# Mutating a nanobody against a PepSY domain-containing protein

The target is a PepSY domain-containing protein, possibly represented here by a single domain. Its site spans a helix, a nearby β-strand and adjoining loops. All structures and binding outcomes below are predictions, with no affinity measurements behind them.

Target sequence: MSAPDLTPDARRPTKPNTPPSTPAEDLGTVTQGRLQDLIRKQVVRSLGSPADLLAIHVRPLWDDRYRVNVVVGKEYTSSKIIQSYFLAADSDGNIIRSSPEVTRLY

Starting nanobody: QVQLVESGGGPVEAGGSLRLSCAASGRTFSISSTAWFRQAPGKEREFLSVLLRSGFELSIADSVKGRFTMSRDPAKITVYLQMNGLKPEDTAVYYCAATSNTEGLYFRLPGGYADWGQGTQVTVSS

Co-folded model of the target and the binder:
């Protein structure tokens, strides 16, 4: 069998911090993933891209509300959340409101 | 499952350019992110860049910023890495990787990607 986890970057694998499945919209999982990617895009466009950006976690909450965490780090053990937003977004991923406001820091 | 095949590698003189391609087949509709990594002899696999399905380059490594650009053909599931200003230290095997994971992906880490190509060799001579 191959040695799938030989890279040092994956040496301390923990499963991604994946929350339990959110209720599926009638539009399906592919449509939900697209909206989350659009929100990631808009957050990075507004905030800028930190040098060691590791992840942008977009968690649907209710209706058009999301929690967005910007994670930096080189390894799982050195990762940290540098920004956390509670925001509203439309179906195109445009940020309608955010708390705190997404401002360019990078 | 998704199958990835890299191409476009080869020898190139320092200062030159190459464009690598990553062709995807299989369940390509499930791909949410595609990334490029490289591995030089005796070194760890290094993250280069990641592209969202939308074609947005979410992140690129500082070591290649300004020289490498990731893009996608909007009509096809083919991802490119344009490499300009190549240096001998860019010599490596270049890999593309893909994942269907939209939550919890740590895109700079190899373990986040389920599908990998076989790699294409890039050799930059001085």
């Amino acid at each position: 069998m191959s040695a799938p986890d030989l890279t040092p970057d994956a040496r301390r694998p923990t499963k991604p911090n994946t929350p339990p499945s959110t209720p599926a919209e009638d539009l399906g999982t592919v449509t939900q993933g697209r909206l989350q990617d659009l929100i990631r895009k808009q957050v990075v466009r507004s905030l800028g891209s930190p040098a060691d950006l590791l992840a942008i976690h977009v968690r649907p909450l209710w209706d058009d509300r999301y929690r967005v965490n910007v994670v930096v780090g080189k390894e799982y053990t050195s990762s940290k959340i540098i920004q956390s937003y509670f925001l509203a977004a439309d179906s195109d991923g445009n940020i309608i409101r955010s708390s705190p406001e997404v401002t360019r820091l990078y | 499952q998704v199958q990835l095949v890299e191409s476009g590698g080869g020898p190139v003189e320092a200062g030159g350019s190459l464009r690598l391609s990553c062709a995807a087949s299989g369940r390509t509709f499930s791909i949410s992110s595609t990334a490029w990594f490289r591995q030089a002899p005796g070194k760890e696999r290094e993250f280069l860049s990641v592209l969202l399905r939308s074609g947005f380059e979410l992140s690129i490594a500082d070591s290649v910023k300004g020289r490498f650009t990731m893009s996608r053909d909007p009509a096809k599931i083919t991802v490119y890495l344009q490499m300009n200003g190549l240096k001998p230290e860019d010599t490596a095997v270049y890999y593309c990787a893909a994942t269907s994971n939209t939550e919890g992906l740590y895109f700079r880490l190899p373990g986040g990607y389920a599908d990998w190509g076989q790699g294409t060799q890039v050799t930059v001579s001085s």

Numbering is sequential along each chain, rather than by an antibody scheme. The binder's CDR2 loop initially rests on the target helix, at D37, K41 and V44. Its CDR3 loop lies along target residues D52 to H57 and reaches Y76. Each variant is compared with the parent sequence, the best design so far.

## L to T at position 52, L to N at 58, E to R at 103

This variant is predicted to bind far more weakly. In the parent, binder L52 and L58 rest on target D37 and V44, while binder E103 grazes target Q36 and R40. Losing two leucines and placing positive charge near an arginine could both hurt, but no reliable pose emerges to distinguish these explanations.

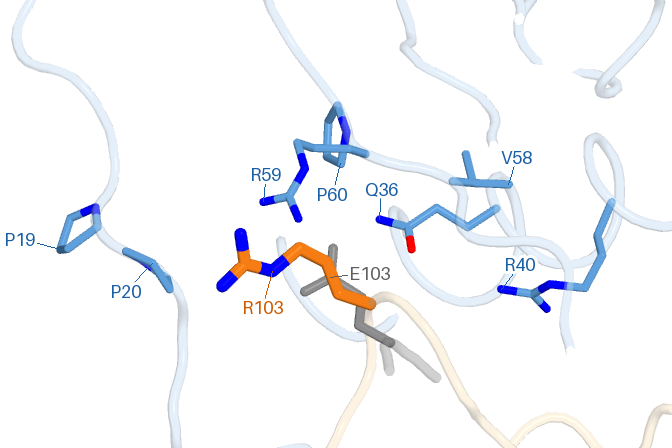
E to R at position 103 near target Q36, R40 and R59, with the old side chain gray, the new one orange and target residues blue. The close-ups each come from a single predicted structure, whose polar contacts are dashed; the description keeps to bonds found in a majority of the models.

## Y to F at position 106, R to W at 108

The pair brings a large predicted loss. Binder Y106 originally contacts target L54, A55, H57 and Y76, and binder R108 lies against target D52, L53 and L54. Tryptophan may suit the acidic D52 less well than arginine, though the pose is uncertain and neither mutation is isolated.

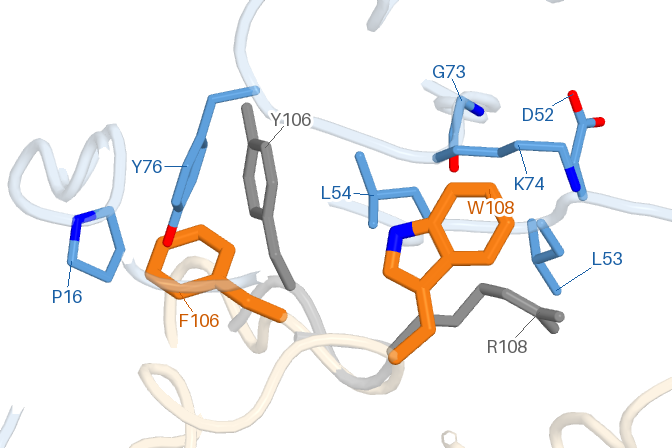
Y to F at position 106 and R to W at 108, laid onto the parent pose near target D52, L54 and Y76.

## F to L at position 107

The modelled interaction gets weaker. The parent's phenylalanine covers target L53, L54 and A55, and its backbone hydrogen-bonds to that of L54. Leucine cannot be placed reliably, but the result suggests that hydrophobicity alone is insufficient here.

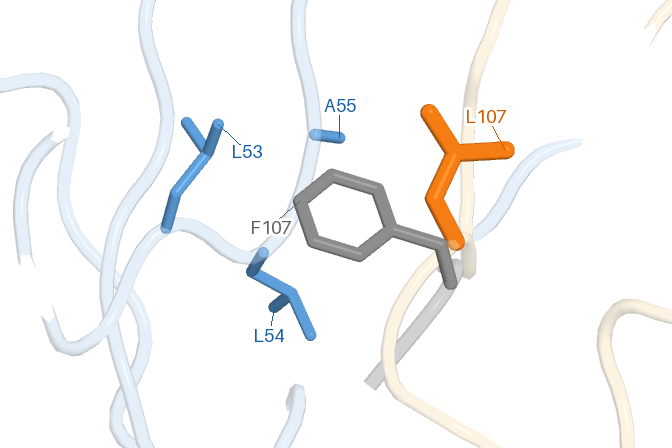
F to L at position 107 beside target L53, L54 and A55.

## G to L at position 104

This mutation is expected to reduce affinity. Glycine only brushes target H57, whereas leucine leans on target R40. The binder shifts and its Y106 leaves target A55, so the added bulk may compromise packing along the strand.

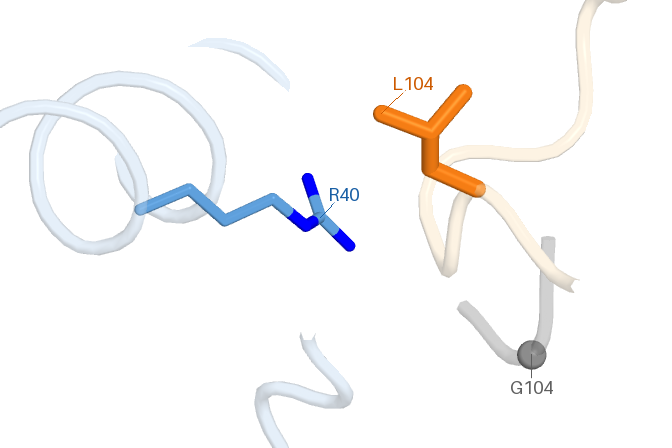
G to L at position 104 near target R40, with the parent laid onto the new pose.

## S to Q at position 59

Glutamine comes out behind in the prediction. It hydrogen-bonds to the backbone of target P50 and A51, where serine only skims S49 and L53. However, the pose moves, binder R53 approaches the similarly charged target R34, and binder R108 loses target L53. These costs may outweigh the new bonds.

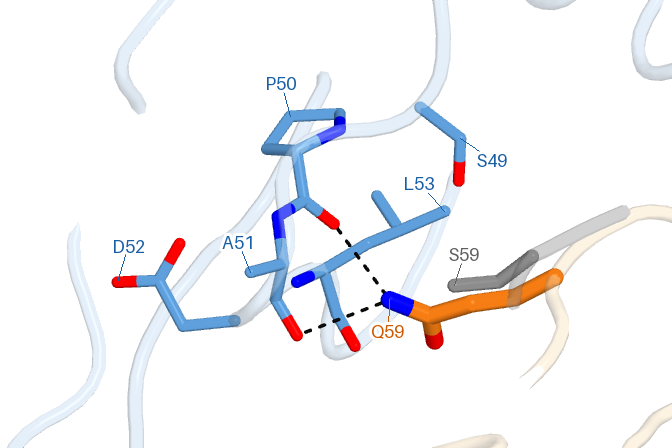
S to Q at position 59 beside target S49 to L53.

## L to Y at position 52, L to F at 105

The variant is predicted to bind more weakly. In the parent, binder L52 meets target D37, and binder L105 lightly touches target L54, A55 and H57. Aromatic rings might crowd these positions, but there is no dependable pose to confirm it.

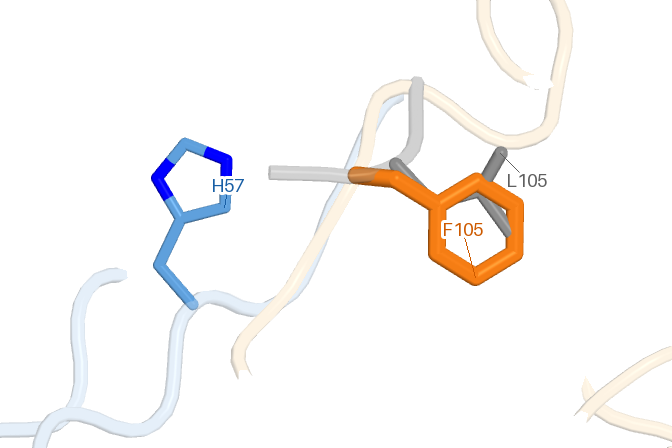
L to F at position 105 near target H57.

## F to K at position 56, Y to R at 106, G to Y at 111

The modelled interaction gets much weaker. Binder F56 originally covers target K41, V44 and R45, so a lysine there could be repelled. Binder Y106 also gives up its ring at the strand, while G111 has no stable contact to lose. The variant's pose is too uncertain to assign a cause.

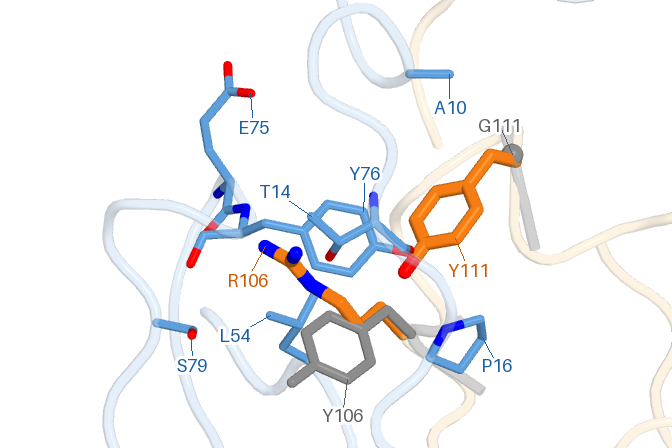
Y to R at position 106 and G to Y at 111, laid onto the parent pose near target P16, L54 and Y76.

## G to W at position 104, L to V at 105, F to V at 107

Together these give a predicted gain, and the variant becomes the parent sequence. Where glycine hardly reaches the target, binder W104 lies against A55 and H57 and hydrogen-bonds to H57. Binder V105 replaces leucine's glancing contacts with packing on target R40 and a backbone hydrogen bond to target I56. Binder V107 gives up target A55 but keeps L53, L54 and the backbone bond.

Valine's β-branched side chain favors an extended backbone, so CDR3 may now pair better with the target strand in the shifted pose. The credit belongs to the combination.

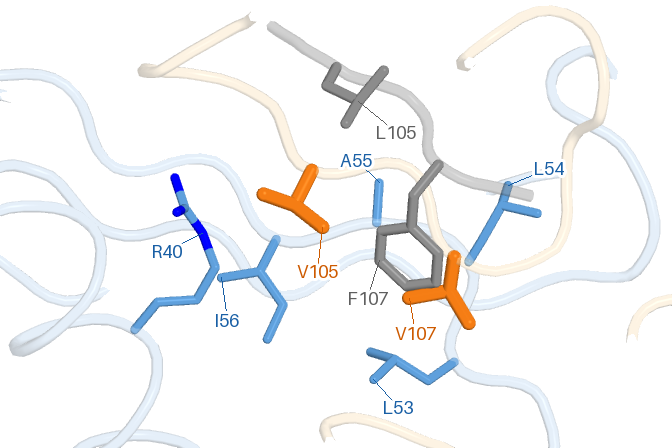
F to V at position 107 and L to V at 105 beside target R40 and L53 to I56.

## L to V at position 58, W to H at 104, G to R at 112

This set is expected to reduce affinity. Binder V58 keeps a backbone hydrogen bond to target S49 but loses leucine's packing on V44 and I56. Binder H104 still touches target H57, without tryptophan's hydrogen bond or A55 contact. Position 112 remains unengaged, so reduced packing is the likeliest explanation.

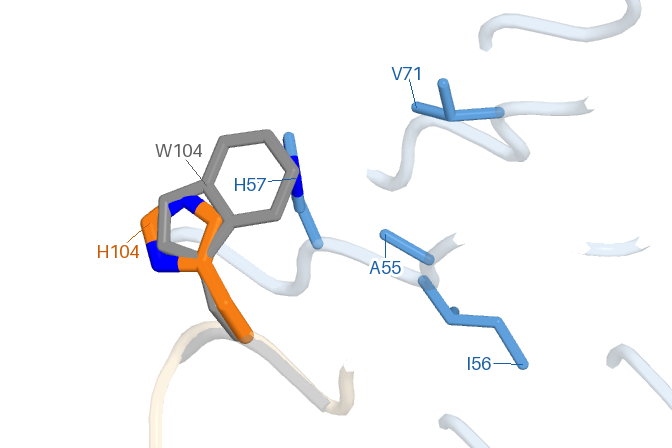
W to H at position 104 near target A55, H57 and V71.

## Y to F at position 106

This variant is predicted to bind more tightly and becomes the parent sequence. Phenylalanine keeps tyrosine's contact with target A55 and adds target L6. Removing the hydroxyl plausibly suits these nonpolar neighbors. The same mutation accompanied a large predicted loss earlier, which points to tryptophan at 108, or the different parent, as the difficulty there.

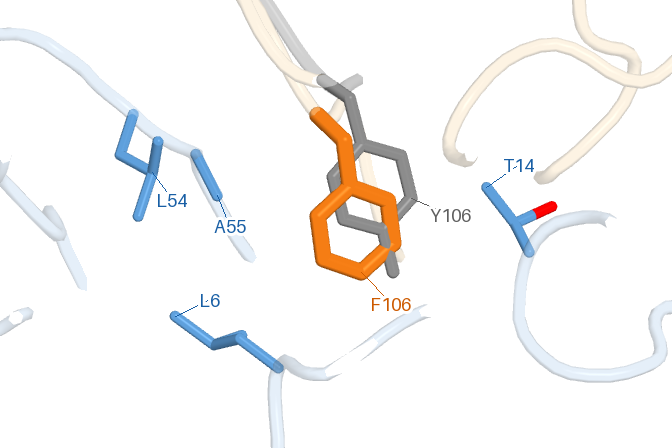
Y to F at position 106 near target L6, L54 and A55.

## W to Y at position 104, V to N at 107, G to D at 111

The combination falls far behind in the prediction. Binder Y104 trades target L6 and H57 for L54 and Y76. Binder N107 also turns to target Y76, abandoning valine's packing and backbone bond at L54. Binder D111, like glycine, barely engages. CDR3 appears to slip out of register with the strand.

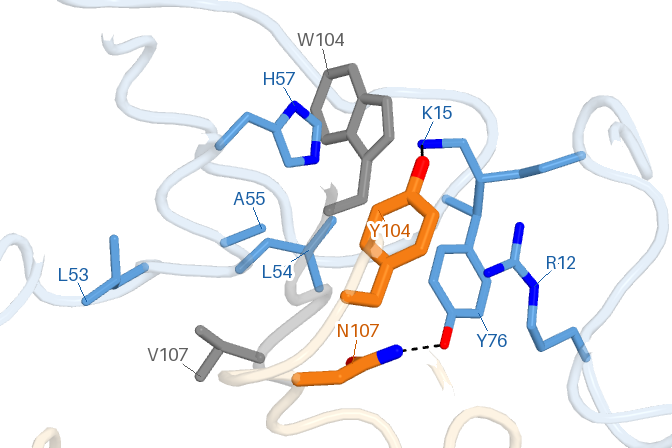
W to Y at position 104 and V to N at 107 near target L54, H57 and Y76.

## W to S at position 104, V to L at 105, V to F at 107

A large predicted loss follows. Serine merely grazes target H57, giving up tryptophan's packing and hydrogen bond. Binder L105 loses target R40 and the backbone bond to I56. Binder F107 regains target A55, apparently too little to compensate as the pose shifts.

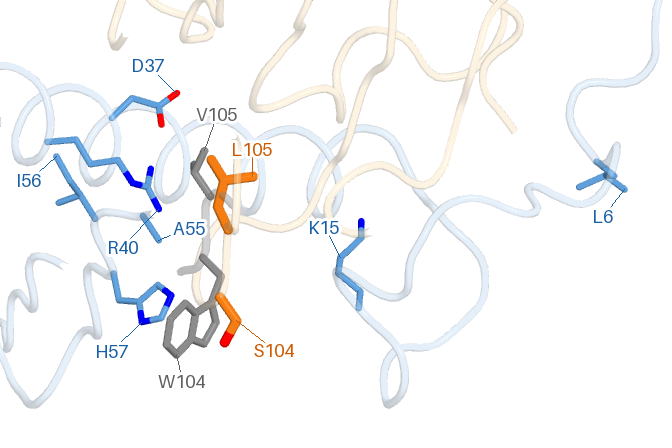
W to S at position 104 and V to L at 105 near target R40, I56 and H57.

## F to T at position 56, S to A at 100

These mutations are expected to enhance affinity, and both enter the parent sequence. Threonine keeps only target K41 of phenylalanine's helix contacts, and binder A100 just reaches target P23, where serine has no steady partner. The benefit may be indirect: as the binder shifts, its W104 gains target P16 and P20, and its R53 leaves the repulsive target R34.

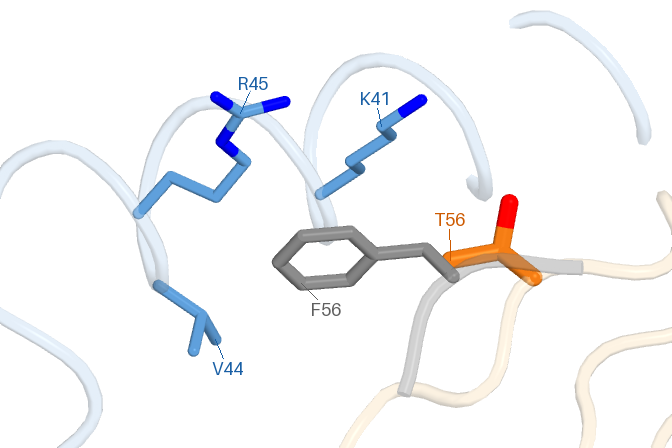
F to T at position 56 beside target K41, V44 and R45.

## S to L at position 30, V to G at 107

The variant is predicted to bind much more weakly. Binder L30, in CDR1, adds a contact with target G28. Binder G107 retains the backbone bond to target L54 but has no side chain to cover L53 and L54. Lost packing and greater loop flexibility probably dominate.

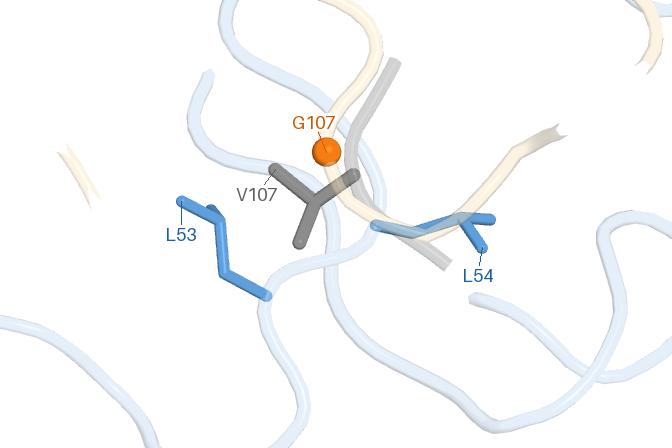
V to G at position 107 beside target L53 and L54.

## T to F at position 56

Restoring phenylalanine gives a predicted loss. The ring recovers target V44 and R45, but the binder moves: its W104 loses target P20 and V71, and its F106 loses P20. This single mutation supports threonine's contribution and suggests that extra helix contact can cost CDR3 packing.

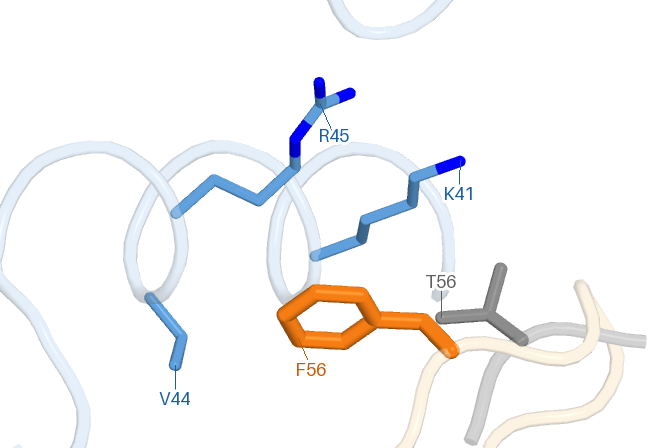
T to F at position 56 beside target K41, V44 and R45.

## T to F at position 56, T to P at 102, G to S at 112

The modelled interaction is essentially unchanged, so the parent stays. Binder F56 again covers the helix while W104 loses target P20. Binder P102 preserves threonine's backbone hydrogen bonds to target Q36 and R40, and position 112 stays unengaged. The additional mutations seem to offset phenylalanine's cost, though the contacts do not show how.

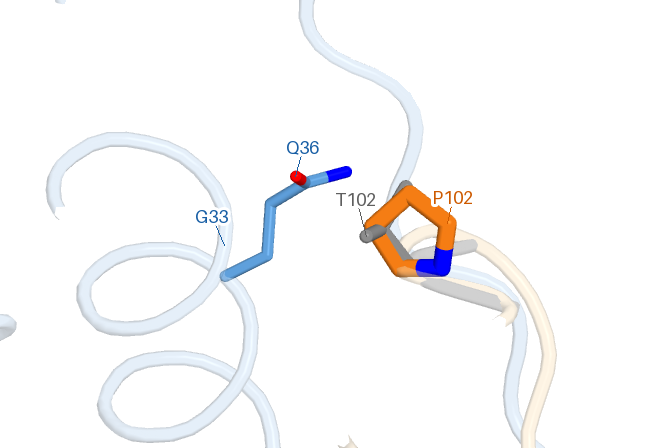
T to P at position 102 near target G33 and Q36, with the parent laid onto the new pose.

## The resulting design

The best design carries T56, A100, W104, V105, F106 and V107. It is predicted to bind far more tightly than the starting nanobody, with a confidently modelled interface.

Final sequence: QVQLVESGGGPVEAGGSLRLSCAASGRTFSISSTAWFRQAPGKEREFLSVLLRSGTELSIADSVKGRFTMSRDPAKITVYLQMNGLKPEDTAVYYCAATANTEWVFVRLPGGYADWGQGTQVTVSS

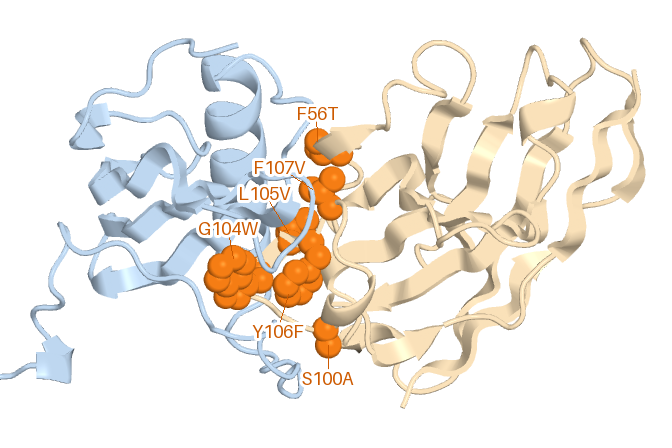
The final complex, with the target pale blue, the binder pale orange and the mutated side chains as orange spheres.

## What the target favors

The predictions favor an extended CDR3 whose positions 103, 105 and 107 pair backbone to backbone with target V58, I56 and L54. Valines at binder 105 and 107 suit this arrangement, alongside a broad tryptophan at 104 against target P16, P20, A55, H57 and V71, and a nonpolar ring at 106. Charged residues flank this core: binder E103 forms a salt bridge with target R59, and binder R108 hydrogen-bonds to the target backbone at D52, L53, G73 and K74. Binder L109 covers target L54 and Y76.

On the helix, the predictions favor keeping binder leucines at 52 and 58, with a small threonine at 56. They argue against smaller residues at 104, glycine or asparagine at 107, and added positive charge facing the basic helix, although most of that evidence comes from combined mutations. Above all, they disfavor new contacts that come at the expense of CDR3's fit.